Changing a nanobody against a bacterial GIY-YIG domain-containing protein

The starting design is a 123-residue nanobody (VHH) that sits mainly against the strands of its target, a bacterial GIY-YIG domain-containing protein, possibly represented here by just one domain. All structures and binding outcomes below are computed predictions, not measurements.

Target sequence: MFFIYIIFSAKVCRKYIGQTEDLALRLEQHNSNFYKSYTNNKGPWVLIHFECYETRSEALRREKYLKSGAGRDWIKLTYSV

Starting binder sequence: QVQLQESGGGLVQPGGSLRLSCAASGFTISSDYMYWVRQAPEKGLEWVSTIGPLRGNTYYKDSVKGRFTVSRDNAKNTLYLQMNSLKPEDAAQYYCAKGPYYGSSSSGRFDSRGQGTQVTVSS

Computed backbone of the complex, before any changes:
Amino acid sequence: MFFIYIIFSAKVCRKYIGQTEDLALRLEQHNSNFYKSYTNNKGPWVLIHFECYETRSEALRREKYLKSGAGRDWIKLTYSV
Amino acid sequence: QVQLQESGGGLVQPGGSLRLSCAASGFTISSDYMYWVRQAPEKGLEWVSTIGPLRGNTYYKDSVKGRFTVSRDNAKNTLYLQMNSLKPEDAAQYYCAKGPYYGSSSSGRFDSRGQGTQVTVSS
């Protein structure tokens, strides 16, 4: 199972879009600063959206859309962020 | 109009069992991915289980594998979550959700979820 997720930080007023096979672990890693990444020291991060796919190809196509200009507009309309 | 109504929650002791139901109308539950998600106080939204369209392949969060079973009854248009060996960490408001739907007029927020049903596990 492949997950596409959107997390939001009210501290920095920003969202992050990612993909993982383990959603719970990935959220813990974002909030613990486990990796040096865009989300480092910008927590707490809250999960606001996720989607599940059976294949990596499906998940990659959706991630690409969400990270596009059209996807950004859709997220703003849907979640007001 | 898509509607979902969860039921079957309640108070159980650790190790107990519950069966959640999700009655669907306005769409055919076998035609989409269906989800069980949960939300506890001070926690964000958490994925629990997914059943795929048509063939009904099932997927579970690692901490519930072997304890929870998602299923559906297409004749009743109803989704189920059988929860066995319940733990205090499973206490939450449980929702069923229709997704992912990414048409031009729909959202991926699980817009088609019900009011939820509360599962409380006594400590």
């Amino acid at each position: 199972m492949f997950f596409i997720y959107i997390i939001f930080s009210a501290k920095v007023c920003r969202k992050y879009i990612g993909q993982t096979e383990d959603l719970a672990l990935r959220l813990e890693q974002h909030n613990s600063n486990f990796y040096k990444s865009y989300t480092n020291n910008k927590g707490p991060w809250v999960l606001i959206h996720f989607e599940c796919y059976e294949t990596r190809s499906e998940a990659l196509r959706r991630e690409k859309y969400l990270k596009s200009g059209a996807g950004r507009d859709w997220i703003k309309l849907t979640y007001s962020v | 109009q898509v509607q979902l109504q969860e039921s079957g929650g309640g108070l159980v002791q650790p190790g107990g069992s519950l069966r959640l139901s999700c009655a669907a109308s306005g769409f055919t539950i076998s035609s989409d991915y269906m989800y069980w998600v949960r939300q506890a106080p001070e926690k964000g939204l958490e994925w629990v289980s997914t059943i795929g369209p048509l063939r009904g392949n099932t997927y579970y969060k690692d901490s519930v594998k072997g304890r929870f079973t998602v299923s559906r009854d297409n004749a009743k248009n109803t989704l189920y979550l059988q929860m066995n060996s319940l733990k205090p960490e499973d206490a939450a408001q449980y929702y069923c959700a229709k997704g992912p739907y990414y048409g031009s007029s729909s959202s991926g927020r699980f817009d088609s979820r019900g009011q939820g049903t509360q599962v409380t596990v006594s400590s």

Residues are numbered sequentially along each chain, not by an antibody scheme. The binder's framework residues V37, L45 and W47, with F110 of CDR3, gather around target F50. In CDR1, Y33 lies against target E54 and Y35 against target C52. In CDR2, T50 and Y59 touch target M1, while N57 and Y59 hydrogen-bond to target E54. In CDR3, P100 meets target E51 and Y53, and Y102 meets target Y53 and R62. Each variant is made from the best design so far, the incumbent, and compared with it.

1. Would Y33L+G108Y hurt the binder's grip on the target? Yes, it is predicted to weaken binding greatly. In CDR1, leucine replaces the ring that rests on target E54, and in CDR3, a bulky tyrosine replaces a glycine with no steady target contact. The variant cannot be placed on the target with confidence. Either the lost ring or the added bulk could be responsible, and the starting design stays.

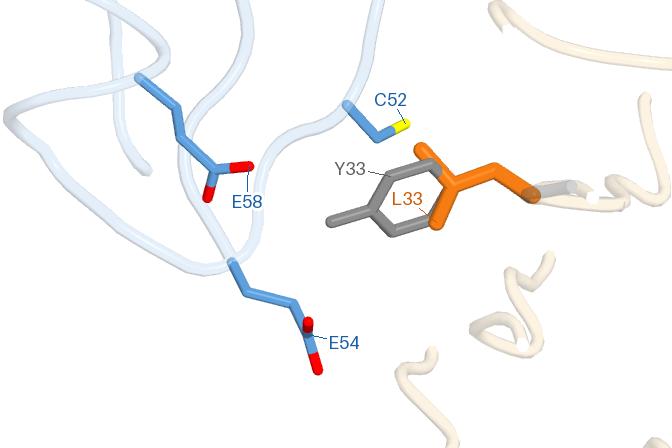
Y33L is laid onto the earlier design's pose near target C52, E54 and E58, with the old side chain gray, the new one orange and target residues blue. Each close-up shows one of several predicted models, with close polar atoms joined by dashes; the description keeps to bonds found in a majority of the models.

2. If we swap in S104L, does the binder hold on any differently? Yes, it is predicted to hold on better. Serine at this CDR3 position has no lasting contact, whereas the leucine's backbone hydrogen-bonds to the backbone of target I48, in a strand. Because that bond uses no side-chain atoms, leucine may help indirectly, by favouring a suitable loop shape. The variant becomes the incumbent.

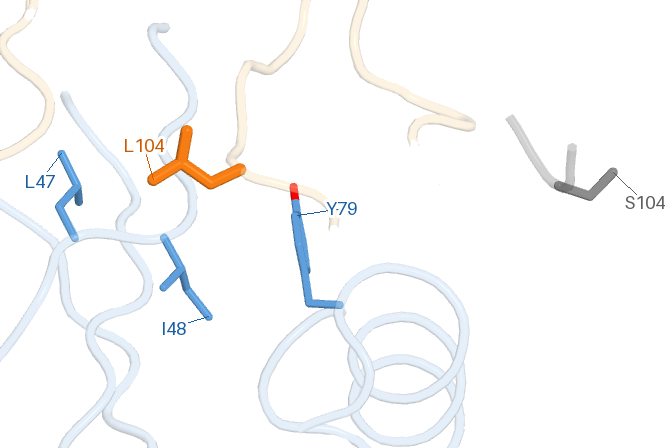
S104L is shown near target L47, I48 and Y79, with the old binder laid onto the new pose.

3. Is S106H favourable or unfavourable for binding? Neither; it looks neutral in the prediction. The CDR3 serine only grazes target Y79 and S80, while histidine rests against the first and hydrogen-bonds to the second. Binder P100 also picks up contact with target Y53 relative to the incumbent. These additions bring no clear benefit, perhaps because a hydrogen bond here merely replaces one to water. The change is not kept.

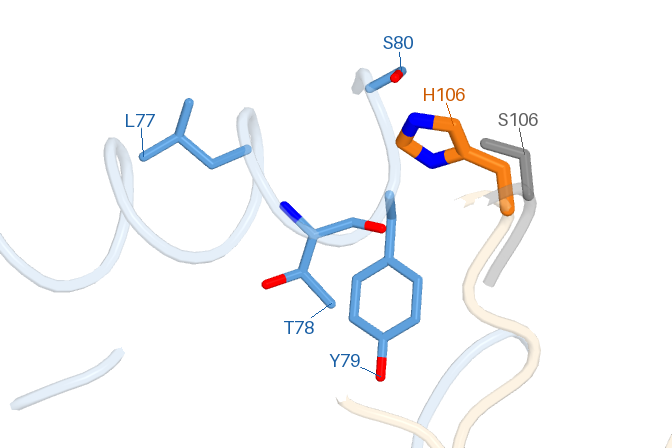
S106H is shown with target L77, T78, Y79 and S80.

4. Does Y35L+S105T+S106I damage binding? It doesn't; predicted binding improves greatly. In CDR1, Y35 touches target C52 and hydrogen-bonds to its backbone, whereas L35 gives up that bond and lies against both target F50 and C52. Binder P100 now makes a backbone-to-backbone hydrogen bond with target C52 and gains contact with target Y53. In CDR3, T105 only brushes target T78 and Y79, where serine rested on Y79, and I106 is as marginal as the serine before it. Plausibly, leucine suits the hydrophobic patch and frees the target's backbone to pair with CDR3, but no single change can be credited. All three are carried forward.

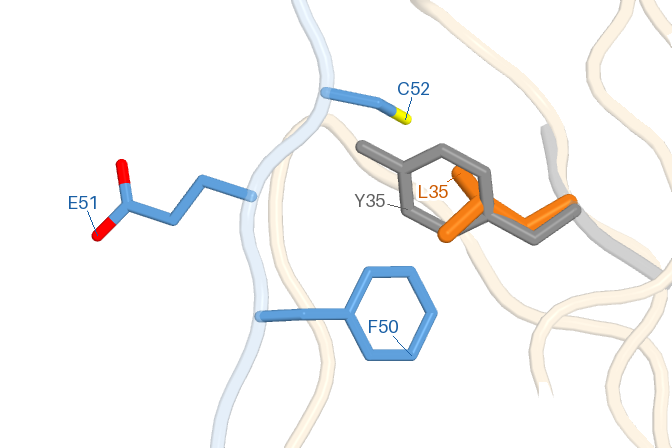
Y35L is shown with target F50, E51 and C52.

5. Would T50M loosen the binder's grip? Yes, modelled binding is much weaker. T50 in CDR2 fits against target M1 and C52, and with methionine there, no reliable pose emerges. The likely reading is that a space suited to a short, branched side chain cannot take a longer one. The incumbent keeps T50.

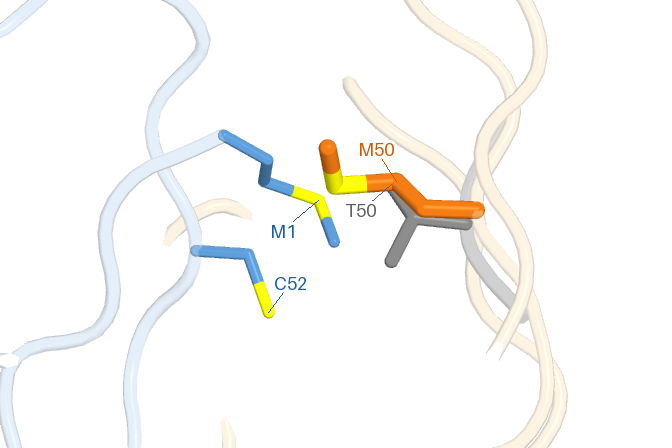
T50M is shown with target M1 and C52.

6. With P100M swapped in, does the binder hold on any differently? Yes, its predicted hold is weaker. Methionine preserves this CDR3 position's backbone bond to target C52 and its contact with target Y53. The difference appears at binder Y33, which loses its contact with target Y53 and its hydrogen bonds to target E58 and the E54 backbone, gaining only a different bond to E54. Proline's compact, rigid ring may help keep the neighbouring loop seated, and P100 stays.

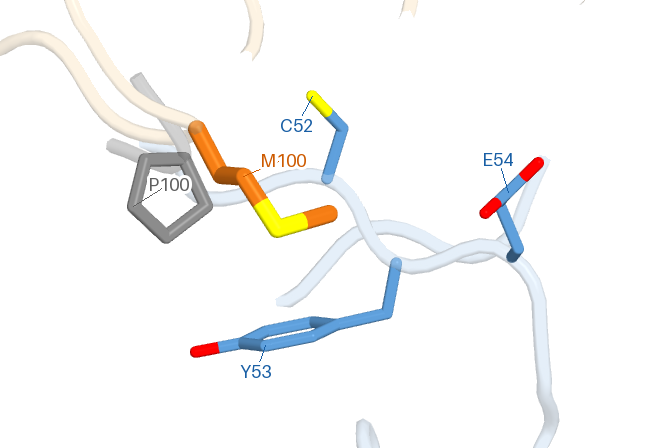
P100M is shown with target C52, Y53 and E54.

7. Is L35Y+L104S+I106S favourable or unfavourable? Strongly unfavourable, by prediction. These changes restore the starting sequence except for T105. Binder Y35 regains its bond to the backbone of target C52 and leaves target F50, while binder P100 loses its own bond to C52, suggesting that the two compete. S106 has no steady contact. S104 still touches target I48 and bonds to its backbone, so that bond does not require leucine. T105 alone evidently cannot supply the earlier gains, and the incumbent stands.

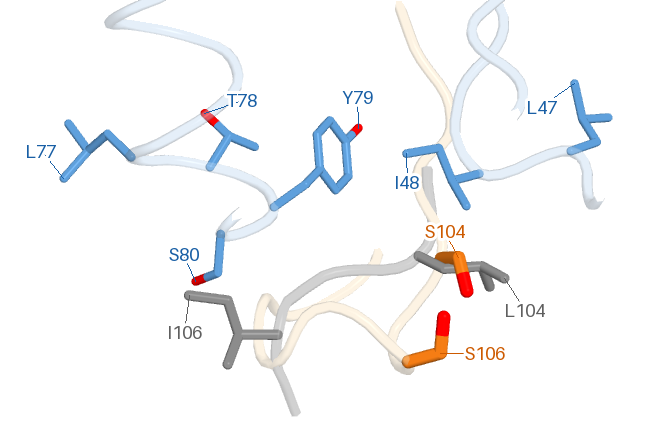
L104S and I106S are shown with target L47, I48, L77, T78, Y79 and S80.

8. Does S31E damage binding to the target? It doesn't; computed binding is about the same. Neither serine nor glutamate at this CDR1 position makes a steady contact, so the new charge presumably has little to attract or repel. The change is not adopted.

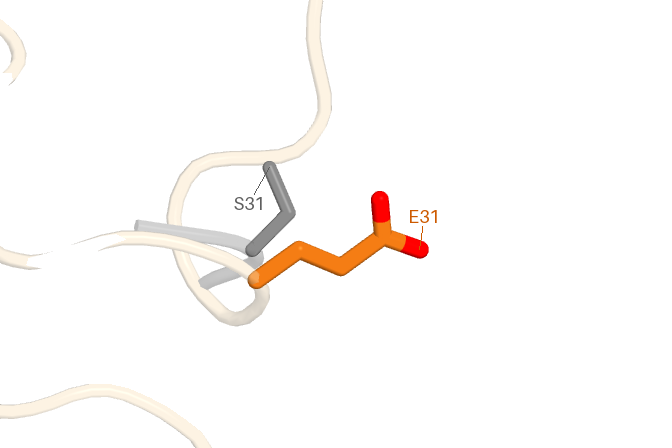
S31E is shown with no target residue close enough to be drawn.

9. Would Y33F+Y101S hurt the binder's grip? Yes, it is expected to weaken binding severely. In the incumbent, Y33 lies against target Y53 and E54 and hydrogen-bonds to target E58 and the E54 backbone. Y101, in CDR3, lies against target H49, E51 and W74. The variant removes a hydroxyl from one and an entire ring from the other, and it has no dependable pose. Either loss could matter, and neither change is kept.

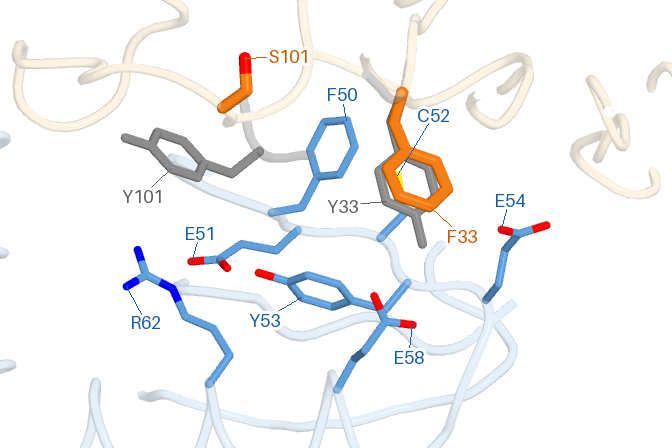
Y33F+Y101S is laid onto the earlier design's pose near target residues including E51, Y53, E54, E58 and R62.

10. If we swap in Y33H, does the hold change? Yes, the modelled hold is far weaker. Histidine only skims target E54, without tyrosine's hydrogen bonds or its contact with target Y53, and binder N57 loses its bond to E54 too. Although histidine is both aromatic and polar, it seems too short to stand in for tyrosine here. The incumbent keeps Y33.

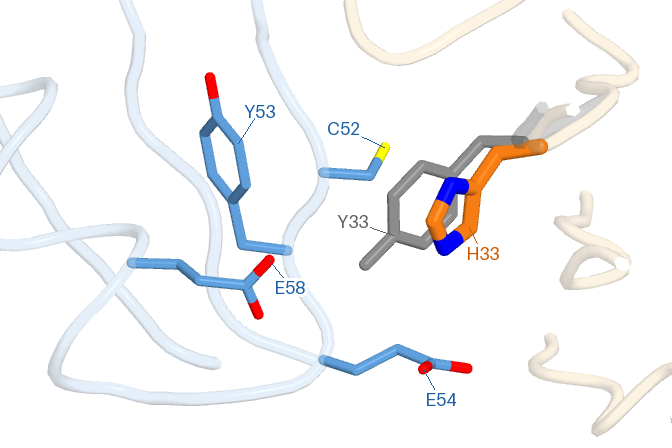
Y33H is shown with target C52, Y53, E54 and E58.

11. Is Y101R+I106T favourable or unfavourable for binding? Favourable, according to the prediction. Where Y101 touches target H49, E51 and W74, R101 lies against target E51 and R62. Its positive charge may complement E51 well enough to offset the like charge of R62, though no salt bridge is seen. T106 only grazes target S80. Binder Y33 loses its bond to target E58, which therefore appears dispensable. Both changes enter the incumbent, although this variant cannot separate their effects.

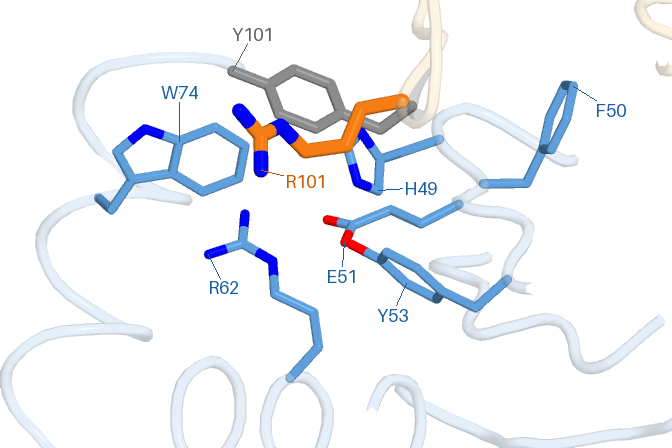
Y101R is shown with target H49, F50, E51, Y53, R62 and W74.

12. Does R101Y+T106S damage binding? It does; predicted binding suffers. Tyrosine returns to target H49, E51 and W74 and gives up arginine's contact with target R62, while S106 loses the faint touch on target S80. Position 101 is much more involved in the interface, making it the likelier cause, but the two changes come together. The incumbent is unchanged.

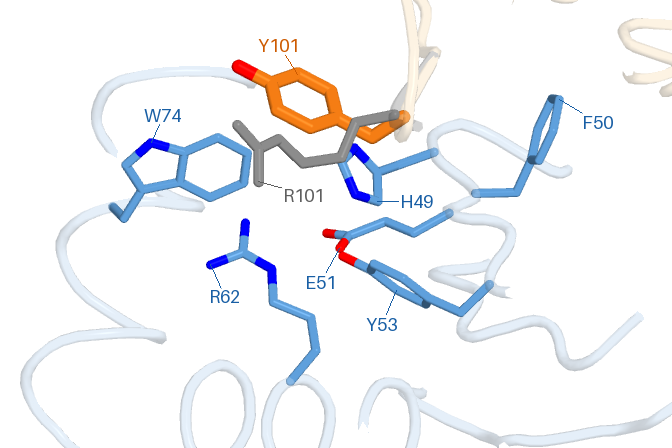
R101Y is shown with target H49, F50, E51, Y53, R62 and W74.

13. Would P100L+Y102R+T106H hurt the binder's grip? Yes, computed binding is far weaker. In the incumbent, P100 and Y102 pair their backbones with target C52 and F50 and rest against target Y53 and F50 respectively, while T106 hardly reaches the target. No trustworthy pose is found for the variant. Replacing both strand-pairing residues may unsettle CDR3, and histidine at 106 looked harmless earlier, but the blame cannot be divided. None of the changes is kept.

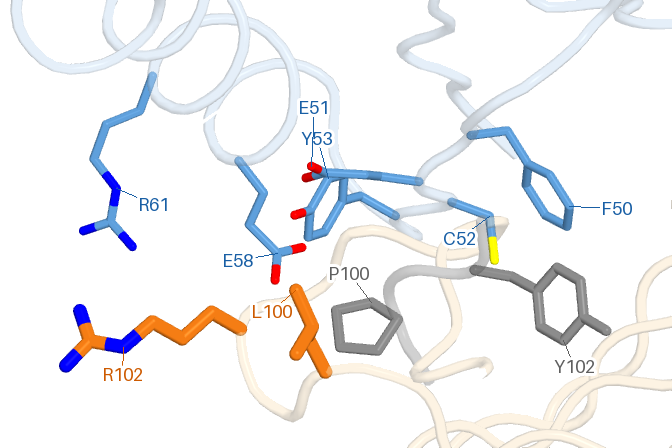
P100L and Y102R are laid onto the earlier design's pose near target F50, E51, C52, Y53, E58 and R61.

14. If we swap in R101Y alone, does the binder hold on any differently? Yes, it is predicted to lose much of its hold. Contact with target E51 and R62 again gives way to contact with target H49, E51 and W74. With T106 fixed, this isolates position 101 and points to arginine as the source of the gain in variant 11. The contacts do not explain why the drop is larger than in variant 12. R101 stays.

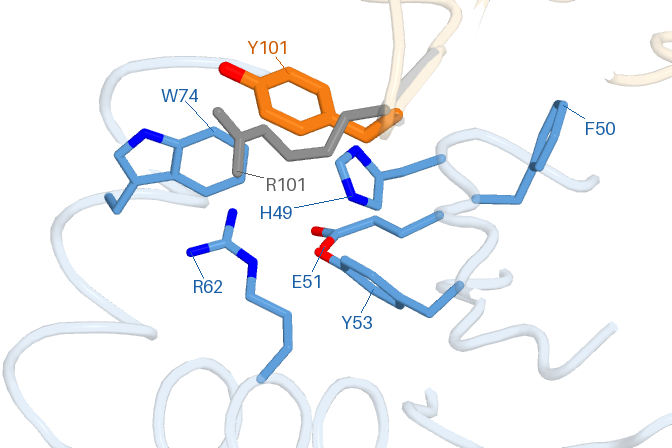
R101Y is shown beside target H49, F50, E51, Y53, R62 and W74.

15. Is Y59L+P100L+R101S favourable or unfavourable? The prediction is strongly unfavourable. Y59 in CDR2 touches target M1 and E54 and gives E54 a hydrogen bond that leucine's side chain cannot make. CDR3 also loses the proline beside target Y53 and the arginine beside target E51 and R62. The variant has no convincing placement, so the damage could come from any of these sites. The incumbent stands.

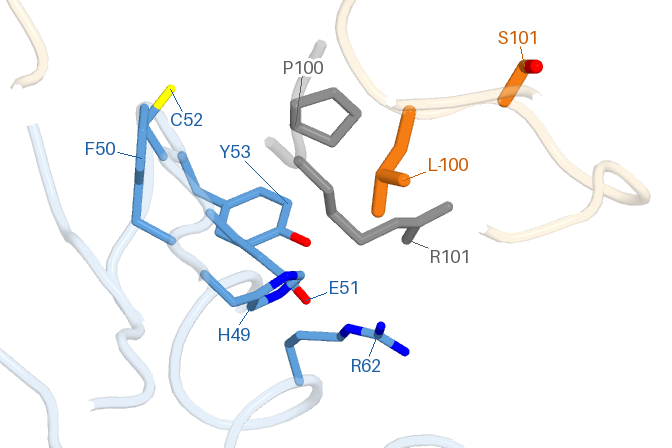
R101S and P100L are laid onto the earlier design's pose near target H49, F50, E51, C52, Y53 and R62.

16. Does P100E+R101Y+G103L damage binding? It does; modelled binding suffers badly, and the pose is uncertain. R101Y is already costly alone. In addition, glutamate in place of P100 brings negative charge toward a stretch bearing target E51 and E54, and leucine may crowd the spot where G103 lightly touches target I48, H49 and Y79. Neither effect is isolated, and the changes are dropped.

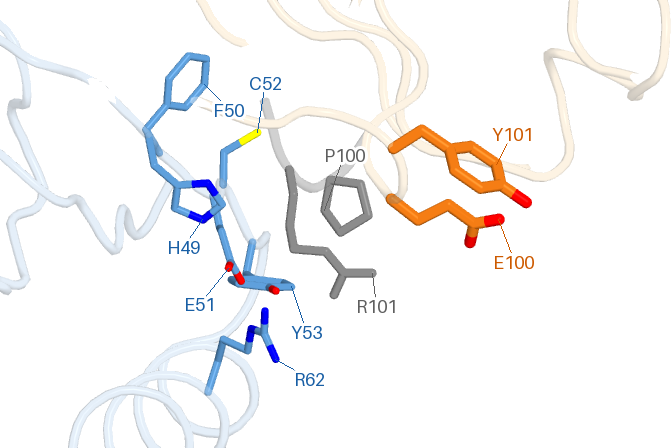
R101Y and P100E are laid onto the earlier design's pose near target H49, F50, E51, C52, Y53 and R62.

The best design overall is variant 11, which differs from the start by Y35L+Y101R+S104L+S105T+S106T. It is predicted to bind far better than the starting design, and its interface is modelled with confidence.

Final binder sequence: QVQLQESGGGLVQPGGSLRLSCAASGFTISSDYMLWVRQAPEKGLEWVSTIGPLRGNTYYKDSVKGRFTVSRDNAKNTLYLQMNSLKPEDAAQYYCAKGPRYGLTTSGRFDSRGQGTQVTVSS

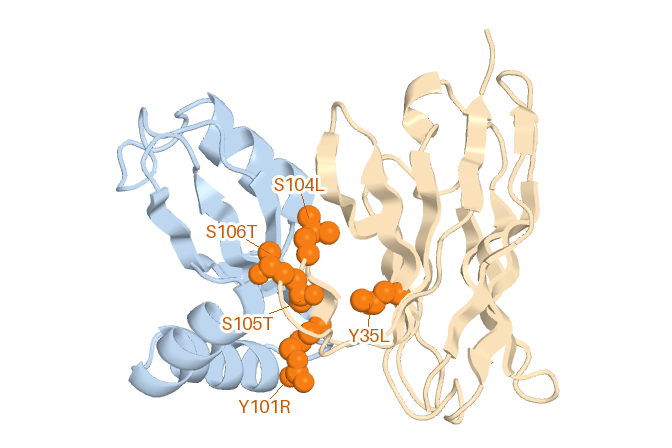
The whole final complex is shown with the target pale blue, the binder pale orange and the side chains that differ from the start as orange spheres.

The predictions favour a binder that pairs its CDR3 backbone with the target's strand, as P100, Y102 and L104 do with target C52, F50 and I48. Proline is preferred at 100, leucine over serine at 104, and arginine over tyrosine at 101, beside target E51. Hydrophobic side chains cover target F50: binder V37, L45 and W47, which are never varied, and L35, whose benefit is seen only alongside other changes. Target E54 is met by hydrogen-bonding partners, binder Y33, N57 and Y59, with the clearest case for tyrosine at 33. A short side chain such as threonine is favoured at binder position 50.

The predictions argue against shortening binder Y33, lengthening T50, replacing P100 or R101, and probably against a tyrosine at 35 that competes for the target's backbone. They show little to gain from a negative charge at 31 or extra contacts at 106, away from the paired strand.